Engineer: The surface our binder covers is a mostly helical patch, with a strand tyrosine alongside, on a SnoaL-like domain-containing protein from Gammaproteobacteria.

The target sequence is: MKDIPEVVSAYFDADQANDVDALNHIFSESAIVEDDGSLYRGIVEIRTWLLAMKEKYQYSLEIIDISNTDHISTVLTQGSGNFPNSPVKLNFQFTLENDKVVKLRIY

The starting minibinder, of 66 residues, is: LNADLTPEEREIFENALSIFRILYRNIGFRPSGDVKVAFSSIEPFFTEEERKVLKRVAEKVSKALN

Computed backbone of the complex, before any changes:
Amino acid sequence: MKDIPEVVSAYFDADQANDVDALNHIFSESAIVEDDGSLYRGIVEIRTWLLAMKEKYQYSLEIIDISNTDHISTVLTQGSGNFPNSPVKLNFQFTLENDKVVKLRIY
Amino acid sequence: LNADLTPEEREIFENALSIFRILYRNIGFRPSGDVKVAFSSIEPFFTEEERKVLKRVAEKVSKALN
Repeated sequence: MKDIPEVVSAYFDADQANDVDALNHIFSESAIVEDDGSLYRGIVEIRTWLLAMKEKYQYSLEIIDISNTDHISTVLTQGSGNFPNSPVKLNFQFTLENDKVVKLRIY
Repeated sequence: LNADLTPEEREIFENALSIFRILYRNIGFRPSGDVKVAFSSIEPFFTEEERKVLKRVAEKVSKALN
């Protein structure tokens, strides 16, 4: 079992639970999420993005693998939901600083 | 708009506008023209404490528009 940083594990727990209050402790104040060419800056936009994506796709994520390099954790997932060609494999690339996520890129 | 918001209330108001913008972009959500109804629709995006401020903002903005 590969080591998953605690904050990265907490992100997936919060995602599964739709727990917007938990996101406040996961992301730094000025964190950025980059998803499908869009940027969401700061906790209000990030909470809104997550809930909007849950509403739109009602997705769930399964962690397949993790690769840790320096301050970056890249999590390979399989996403299932109400979208064409489900399931799909997605990389969640977390840039970490001081035990918080400063950037999340999904590709 | 001149609703006489405190700094805390203005921050919550600006956050509400940001939420509406993101929801429109991502899921095509169009808020109600009734300010109180519109702001009620986005309560799930706020913490419990923030919701208290949001309700005060909705009241003040509604009065300023009518």

Analyst: Every structure and outcome here is computed, so each verdict reflects a prediction and no assay. The binder's first helix lies along target Y40, V44, E45 and T48, reaching M53 and K56. Its second helix meets target R47, T48 and L51, and after a short loop its third forms a salt bridge with R47.

Engineer: I'll call the best binder so far the parent sequence. The first trial is N15F, I22K and T47E. N15 rests on target V44, I22 on Y40, E45 and T48, and T47 grazes D21, N24 and R47. How do you rate it?

Analyst: Very harmful, by prediction. The binder gets no reliable placement. Lysine may put a charge where isoleucine provides nonpolar packing, though any of the mutations could contribute.

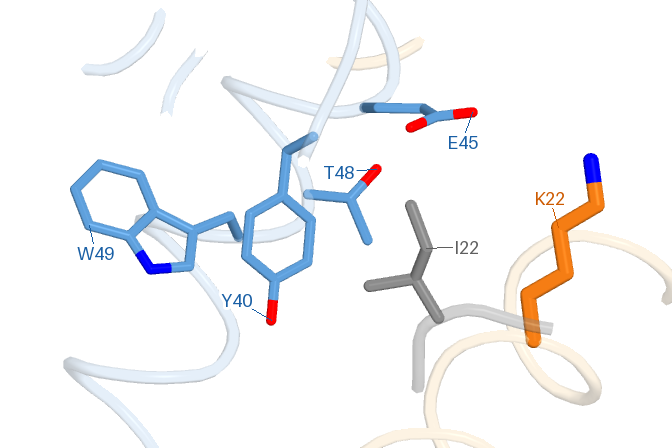
Binder I22K beside target Y40, E45, T48 and W49, with the old side chain gray, the new one orange and target residues blue. Dashes in these pictures mark polar contacts in a single prediction; the text goes by what most predictions agree on, which may be fewer bonds.

Engineer: Characterise N26I with F45Y. N26 hydrogen-bonds to target Y40, touches M53 and has a backbone hydrogen bond to K56. F45 lies against target T48 and L51, with a backbone bond to R47.

Analyst: Greatly improved predicted binding, and this becomes the parent sequence. I26 fits against target Y40, W49 and A52, keeping the backbone bond. Y45 retains phenylalanine's contacts and adds a hydrogen bond to target E55. A nonpolar side chain plausibly suits the aromatic patch, and tyrosine adds a hydroxyl without giving up the ring, but neither can be credited alone.

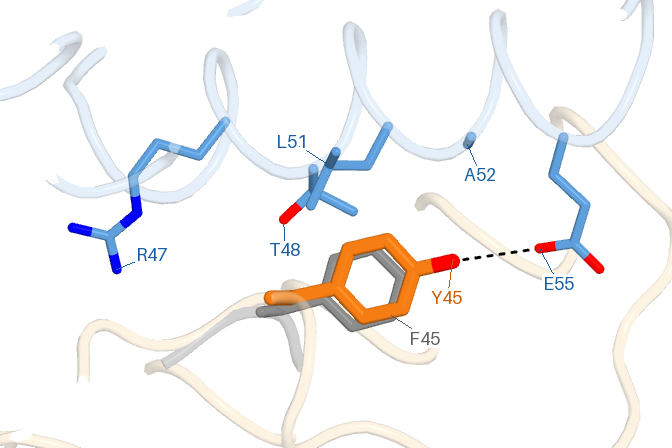
Binder F45Y with target R47, T48, L51, A52 and E55.

Engineer: Suppose this parent acquires I19L and L23G. Both old residues sit against target T48, and I19 also meets V44. Which way would binding move?

Analyst: Sharply downward in the prediction, with no dependable bound structure. Glycine removes the packing side chain and tends to loosen helices, which may matter alongside the changed branching at binder position 19.

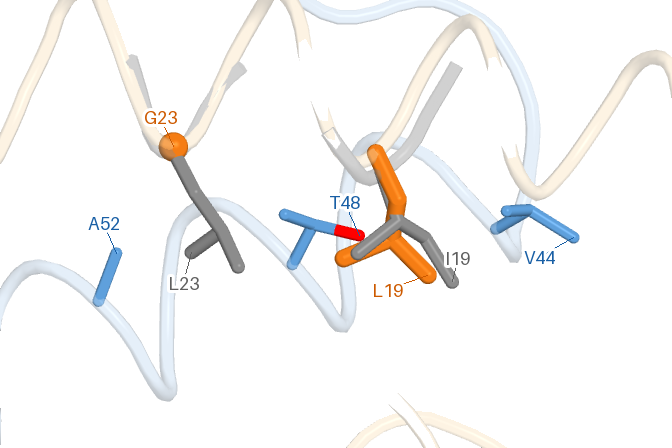
Binder I19L and L23G with target V44, T48 and A52.

Engineer: Rate R21H, L23K and E50K. R21 brushes target E45, L23 leans on T48, and E50 makes the salt bridge with R47.

Analyst: Predicted to be harmful. H21 and K50 have no lasting contact, and K23 only skims target T48 and E55. Despite some gains elsewhere, binder Y45 loses its bond to target E55. Poorer packing and a reversed charge near target R47 are plausible causes.

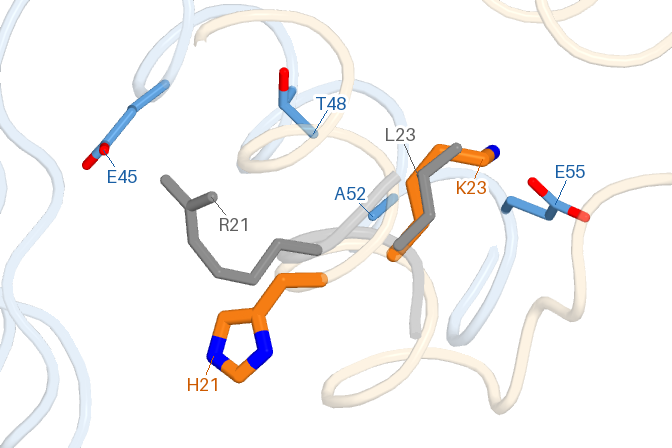
Binder L23K and R21H with target E45, T48, A52 and E55.

Engineer: Characterise Y45A, F46M and E50P. Y45 engages target R47, T48, L51 and E55, F46 lightly meets V20 and R47, and E50 pairs with R47.

Analyst: Severely impaired binding is expected, and the complex is too uncertain to read. Alanine lacks the ring, while proline removes the charge and may disturb the third helix.

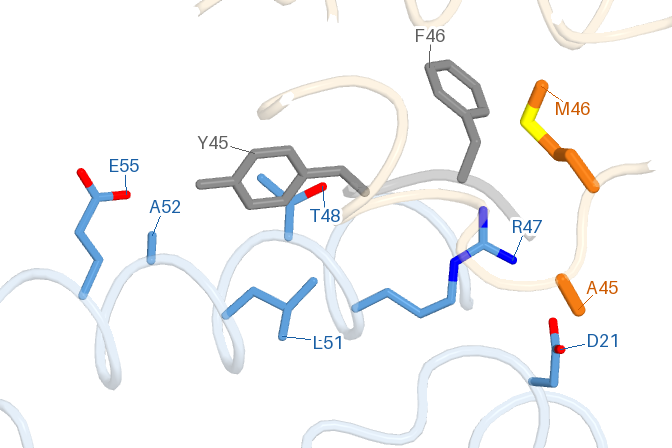
Binder Y45A and F46M, laid onto the earlier design's pose, near target R47, T48, L51 and E55.

Engineer: Where would I26F and I27R take binding? I26 nestles against target Y40, W49 and A52, and I27 against K56.

Analyst: Far downward, as modelled. Yet F26 keeps those contacts and adds target M53, while R27 trades target K56 for a salt bridge with E55. The contacts don't explain the drop.

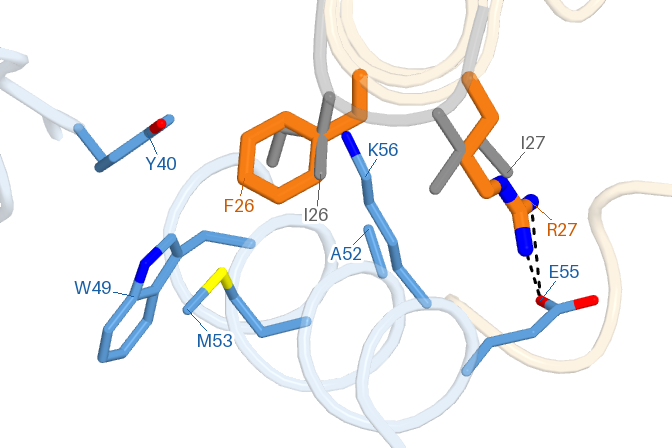
Binder I26F and I27R with target Y40, W49, M53, E55 and K56.

Engineer: How do N15M and Y45E rate? N15 touches target V44, while Y45 covers T48 and L51 and bonds to R47 and E55.

Analyst: Harmful, the prediction says. M15 still meets target V44, but E45 of the binder only grazes V44 and T48, and binder E50 loses its salt bridge. Glutamate probably cannot replace the ring's broad packing surface.

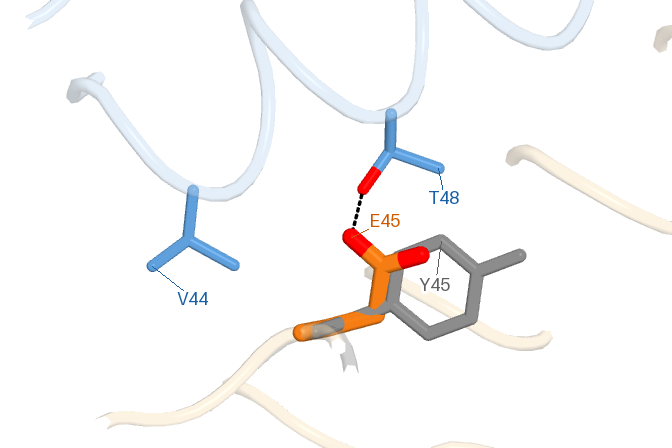
Binder Y45E near target V44 and T48, with the old binder laid onto the new pose.

Engineer: Characterise P44Q with E49D. P44 has glancing contact with target V20 and L51, and E49 has no regular partner.

Analyst: Essentially unchanged predicted binding, so the parent sequence stays. Q44 makes the same faint contacts and D49 remains unengaged. Both positions seem peripheral enough to tolerate these mutations.

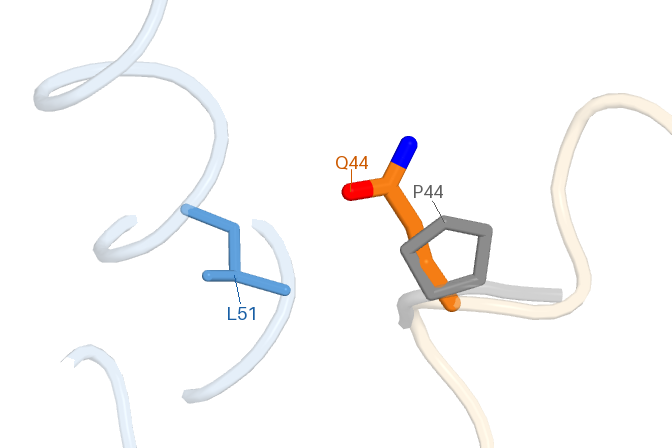
Binder P44Q beside target L51.

Engineer: If the parent acquires I26R and E50H, where does binding go? I26 occupies the patch at target Y40, W49 and A52, and E50 pairs with R47.

Analyst: Steeply downward, by prediction, and no convincing complex emerges. Arginine would bring charge into a largely nonpolar patch, and histidine lacks the negative charge for the salt bridge. Either could be responsible.

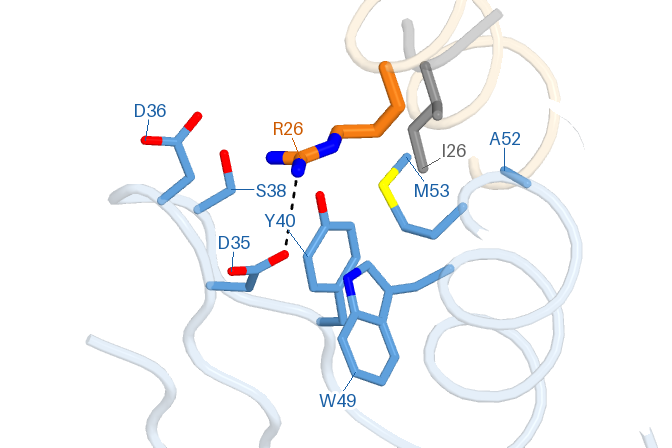
Binder I26R with target D35, D36, Y40, W49, A52 and M53.

Engineer: Rate I19L with I27W. I19 contacts target V44 and T48, and I27 lies along K56.

Analyst: Expected to be very harmful. L19 keeps the same partners and W27 reaches target E55 as well as K56, but binder I26 exchanges target Y40 for M53, and binder T47 leaves target D21. The bulky indole or leucine's different shape may shift how the binder sits.

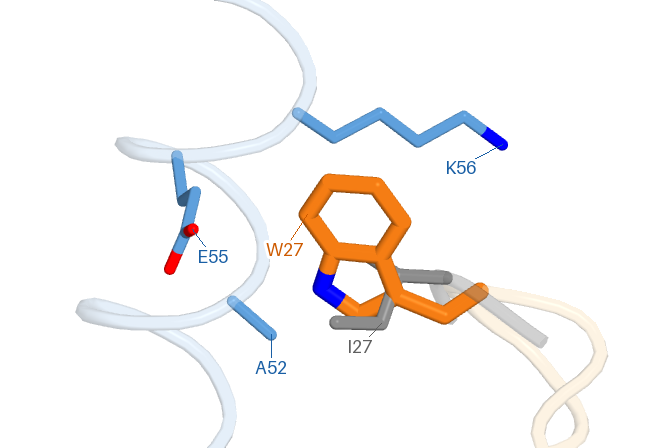
Binder I27W with target A52, E55 and K56.

Engineer: Characterise I26Q, I27Y and Y45K. The isoleucines cover target Y40, W49, A52 and K56, and Y45 spans R47, T48, L51 and E55.

Analyst: Heavily impaired binding in the prediction, without a trustworthy placement. Flexible polar side chains replace packing residues on two helices at once, which probably costs too much. The part played by Y27 is unclear.

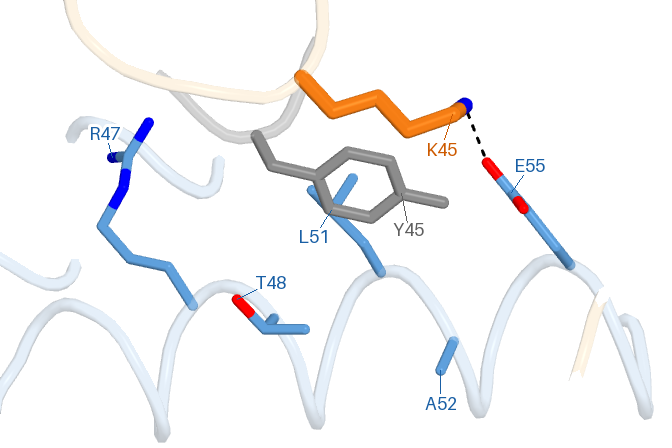
Binder Y45K with target R47, T48, L51, A52 and E55.

Engineer: Which direction for F46Q and T47Y, in the loop? F46 brushes target V20 and R47, and in this parent T47 rests on D21.

Analyst: A long way down, as computed, with the bound arrangement unresolved. Since F46 hardly reaches the target, it might support the binder's own fold. Alternatively, tyrosine may be too large for the loop position.

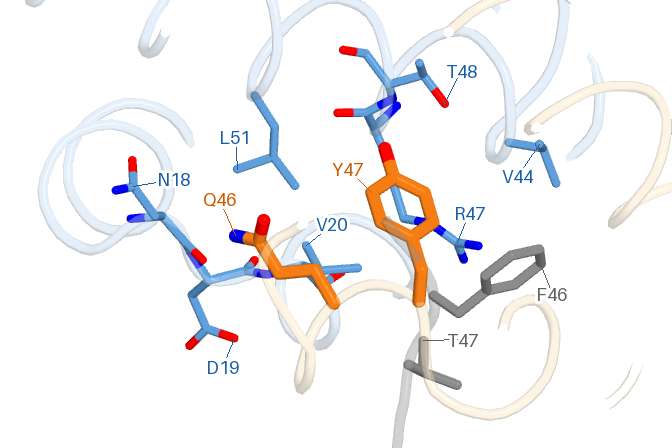
Binder T47Y and F46Q, laid onto the earlier design's pose, near target N18, D19, V20 and R47.

Engineer: Rate R25L with I26E. R25 skims target L39 and Y40, while I26 presses against Y40, W49 and A52.

Analyst: Strongly harmful, by prediction. L25 holds no consistent contact. E26 hydrogen-bonds to target Y40, touches M53 and keeps the backbone bond to K56, just like the starting asparagine. This suggests that the polar bond is a poor exchange for covering target W49 and A52, though R25L may share the blame.

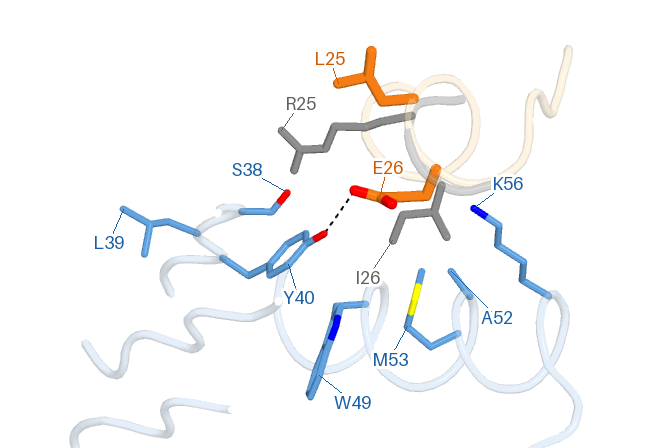
Binder I26E and R25L with target L39, Y40, W49, A52, M53 and K56.

Engineer: Characterise L23F, R25L and F46V. L23 sits on target T48, R25 grazes L39 and Y40, and F46 grazes V20 and R47.

Analyst: Impaired binding is predicted. F23 adds target A52 and L25 settles on Y40, while V46 loses touch. Binder Y45 also gives up target T48 and its backbone bond to R47, so new packing along the first helix may come at the second helix's expense.

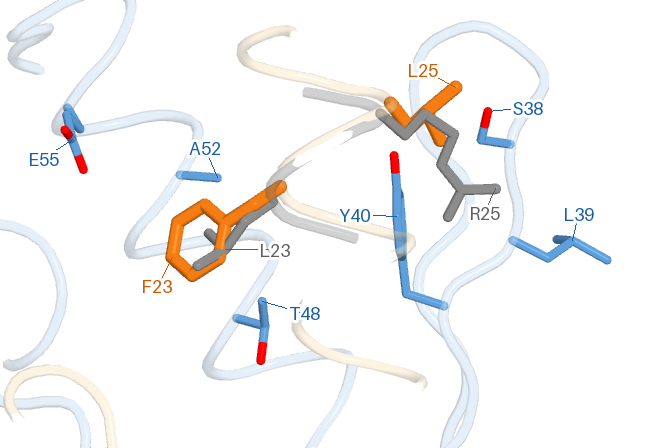
Binder L23F and R25L with target L39, Y40, T48 and A52.

Engineer: Suppose we have I27A, Y45Q and T47R. I27 meets target K56, Y45 meets R47, T48, L51 and E55, and T47 meets D21. Which way does binding move?

Analyst: Sharply downward, as modelled. A27 falls out of contact, Q45 only brushes target R47 and L51, and the new arginine grazes target N24. Binder E50's salt bridge also disappears. Lost packing at binder positions 27 and 45 is a likely contributor.

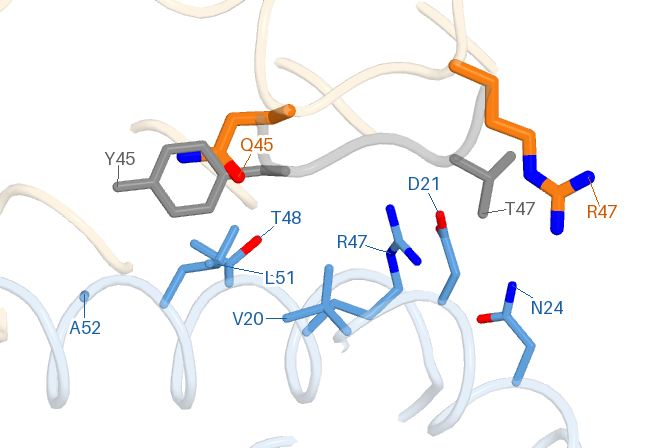
Binder Y45Q and T47R with target D21, N24, R47, T48 and L51.

Engineer: Rate I19L, T47R and E48H. I19 lies against target V44 and T48, and T47 against D21, which binder E48 just reaches.

Analyst: Harmful, according to the prediction. L19 retains its partners, H48 has none, and the new arginine hydrogen-bonds to target N24. Binder E50 again loses target R47. Both trials containing T47R lose that bridge, hinting that the added positive charge interferes with it.

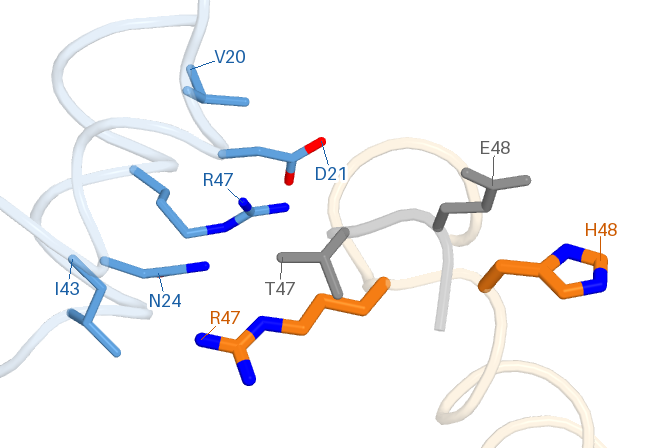
Binder T47R and E48H with target D21, N24 and R47.

Engineer: Characterise I19D with I26Q. I19 covers target V44 and T48, and I26 covers Y40, W49 and A52.

Analyst: Greatly impaired predicted binding, with no credible docking. Both mutations make the first helix's contact face more polar, and stripping water from aspartate to bury it is probably costly.

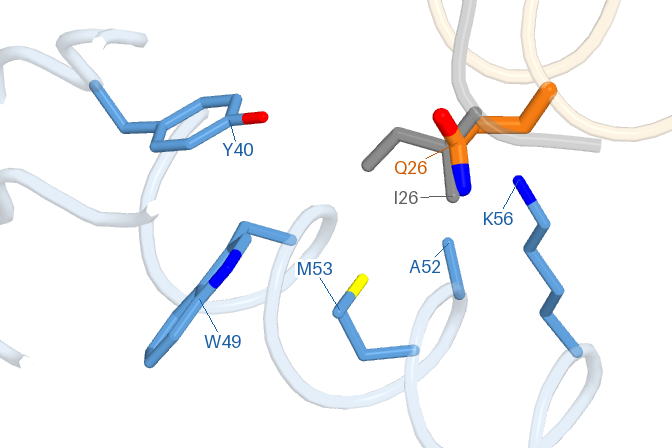
Binder I26Q, laid onto the earlier design's pose, near target Y40, W49, A52, M53 and K56.

Engineer: Where would N15D, I19V and V37D move binding? N15 touches target V44, I19 touches V44 and T48, and V37 has no stable target contact.

Analyst: Upward, by prediction, and this becomes the parent sequence. D15 still meets target V44, V19 keeps only T48, and D37 stays unengaged. The contacts don't account for the gain. Valine preserves isoleucine's branching near the backbone, which may suit this spot, but no mutation is isolated.

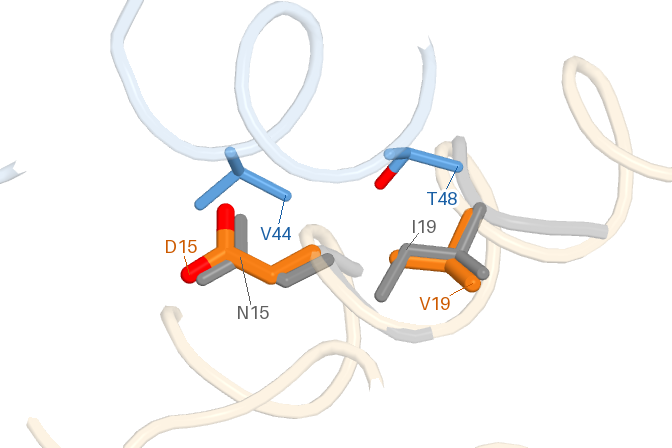
Binder I19V and N15D with target V44 and T48.

Engineer: Rate L23M and E50R on that parent. L23 rests against target T48, and E50 bridges to R47.

Analyst: Predicted to be very harmful. M23 keeps target T48, but R50 only skims V44, and new contacts from binder R25, P44 and F46 don't compensate. Reversing the charge opposite target R47 seems the likelier cause, consistent with the trial containing E50K.

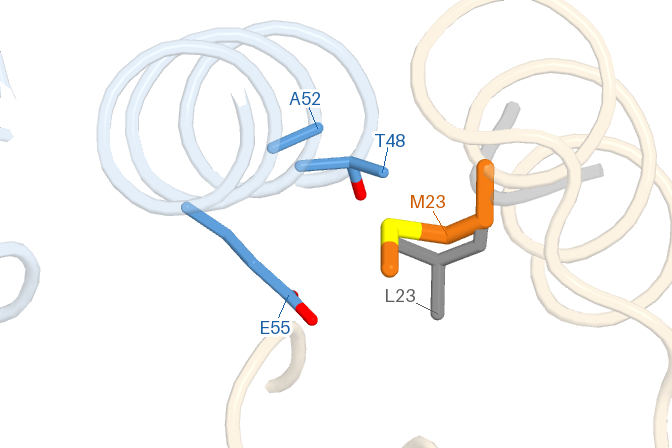
Binder L23M with target T48, A52 and E55.

Engineer: Which design ranks best overall?

Analyst: The one carrying N26I and F45Y together with N15D, I19V and V37D. Its predicted binding is far better than the start's, and its modelled interface is confident.

Its sequence is: LNADLTPEEREIFEDALSVFRILYRIIGFRPSGDVKDAFSSIEPYFTEEERKVLKRVAEKVSKALN

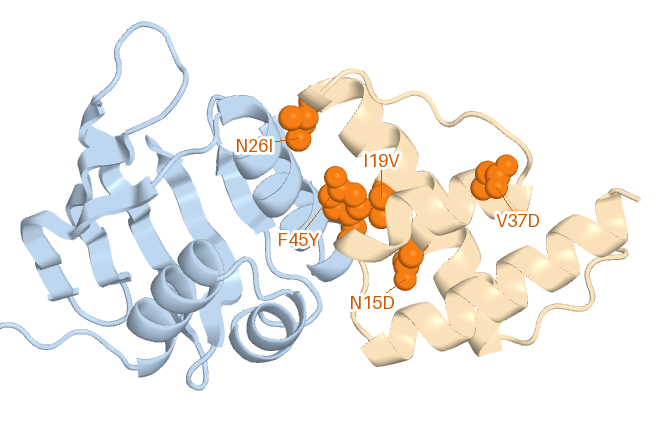
The whole final complex, with the target pale blue, the binder pale orange and side chains that differ from the start as orange spheres.

Engineer: So what does this target want from a binder?

Analyst: The predictions favor a first helix with a face of moderately sized aliphatic side chains: V19 and L23 on target T48, I22 across Y40, E45 and T48, I26 against Y40, W49, A52 and M53, and I27 along K56. They also favor tyrosine at binder position 45, covering target T48 and L51 while bonding to E55, and glutamate at binder position 50, opposite target R47. The binder's loop fares best with F46 and T47 retained.

They disfavor variants with charged, polar, tiny or bulky aromatic residues on that aliphatic face, and those lacking the ring at 45 or the acid at 50. Because the mutations come in groups, each preference is an inference. Added contacts alone are a poor guide, since several variants gain them and still rank lower.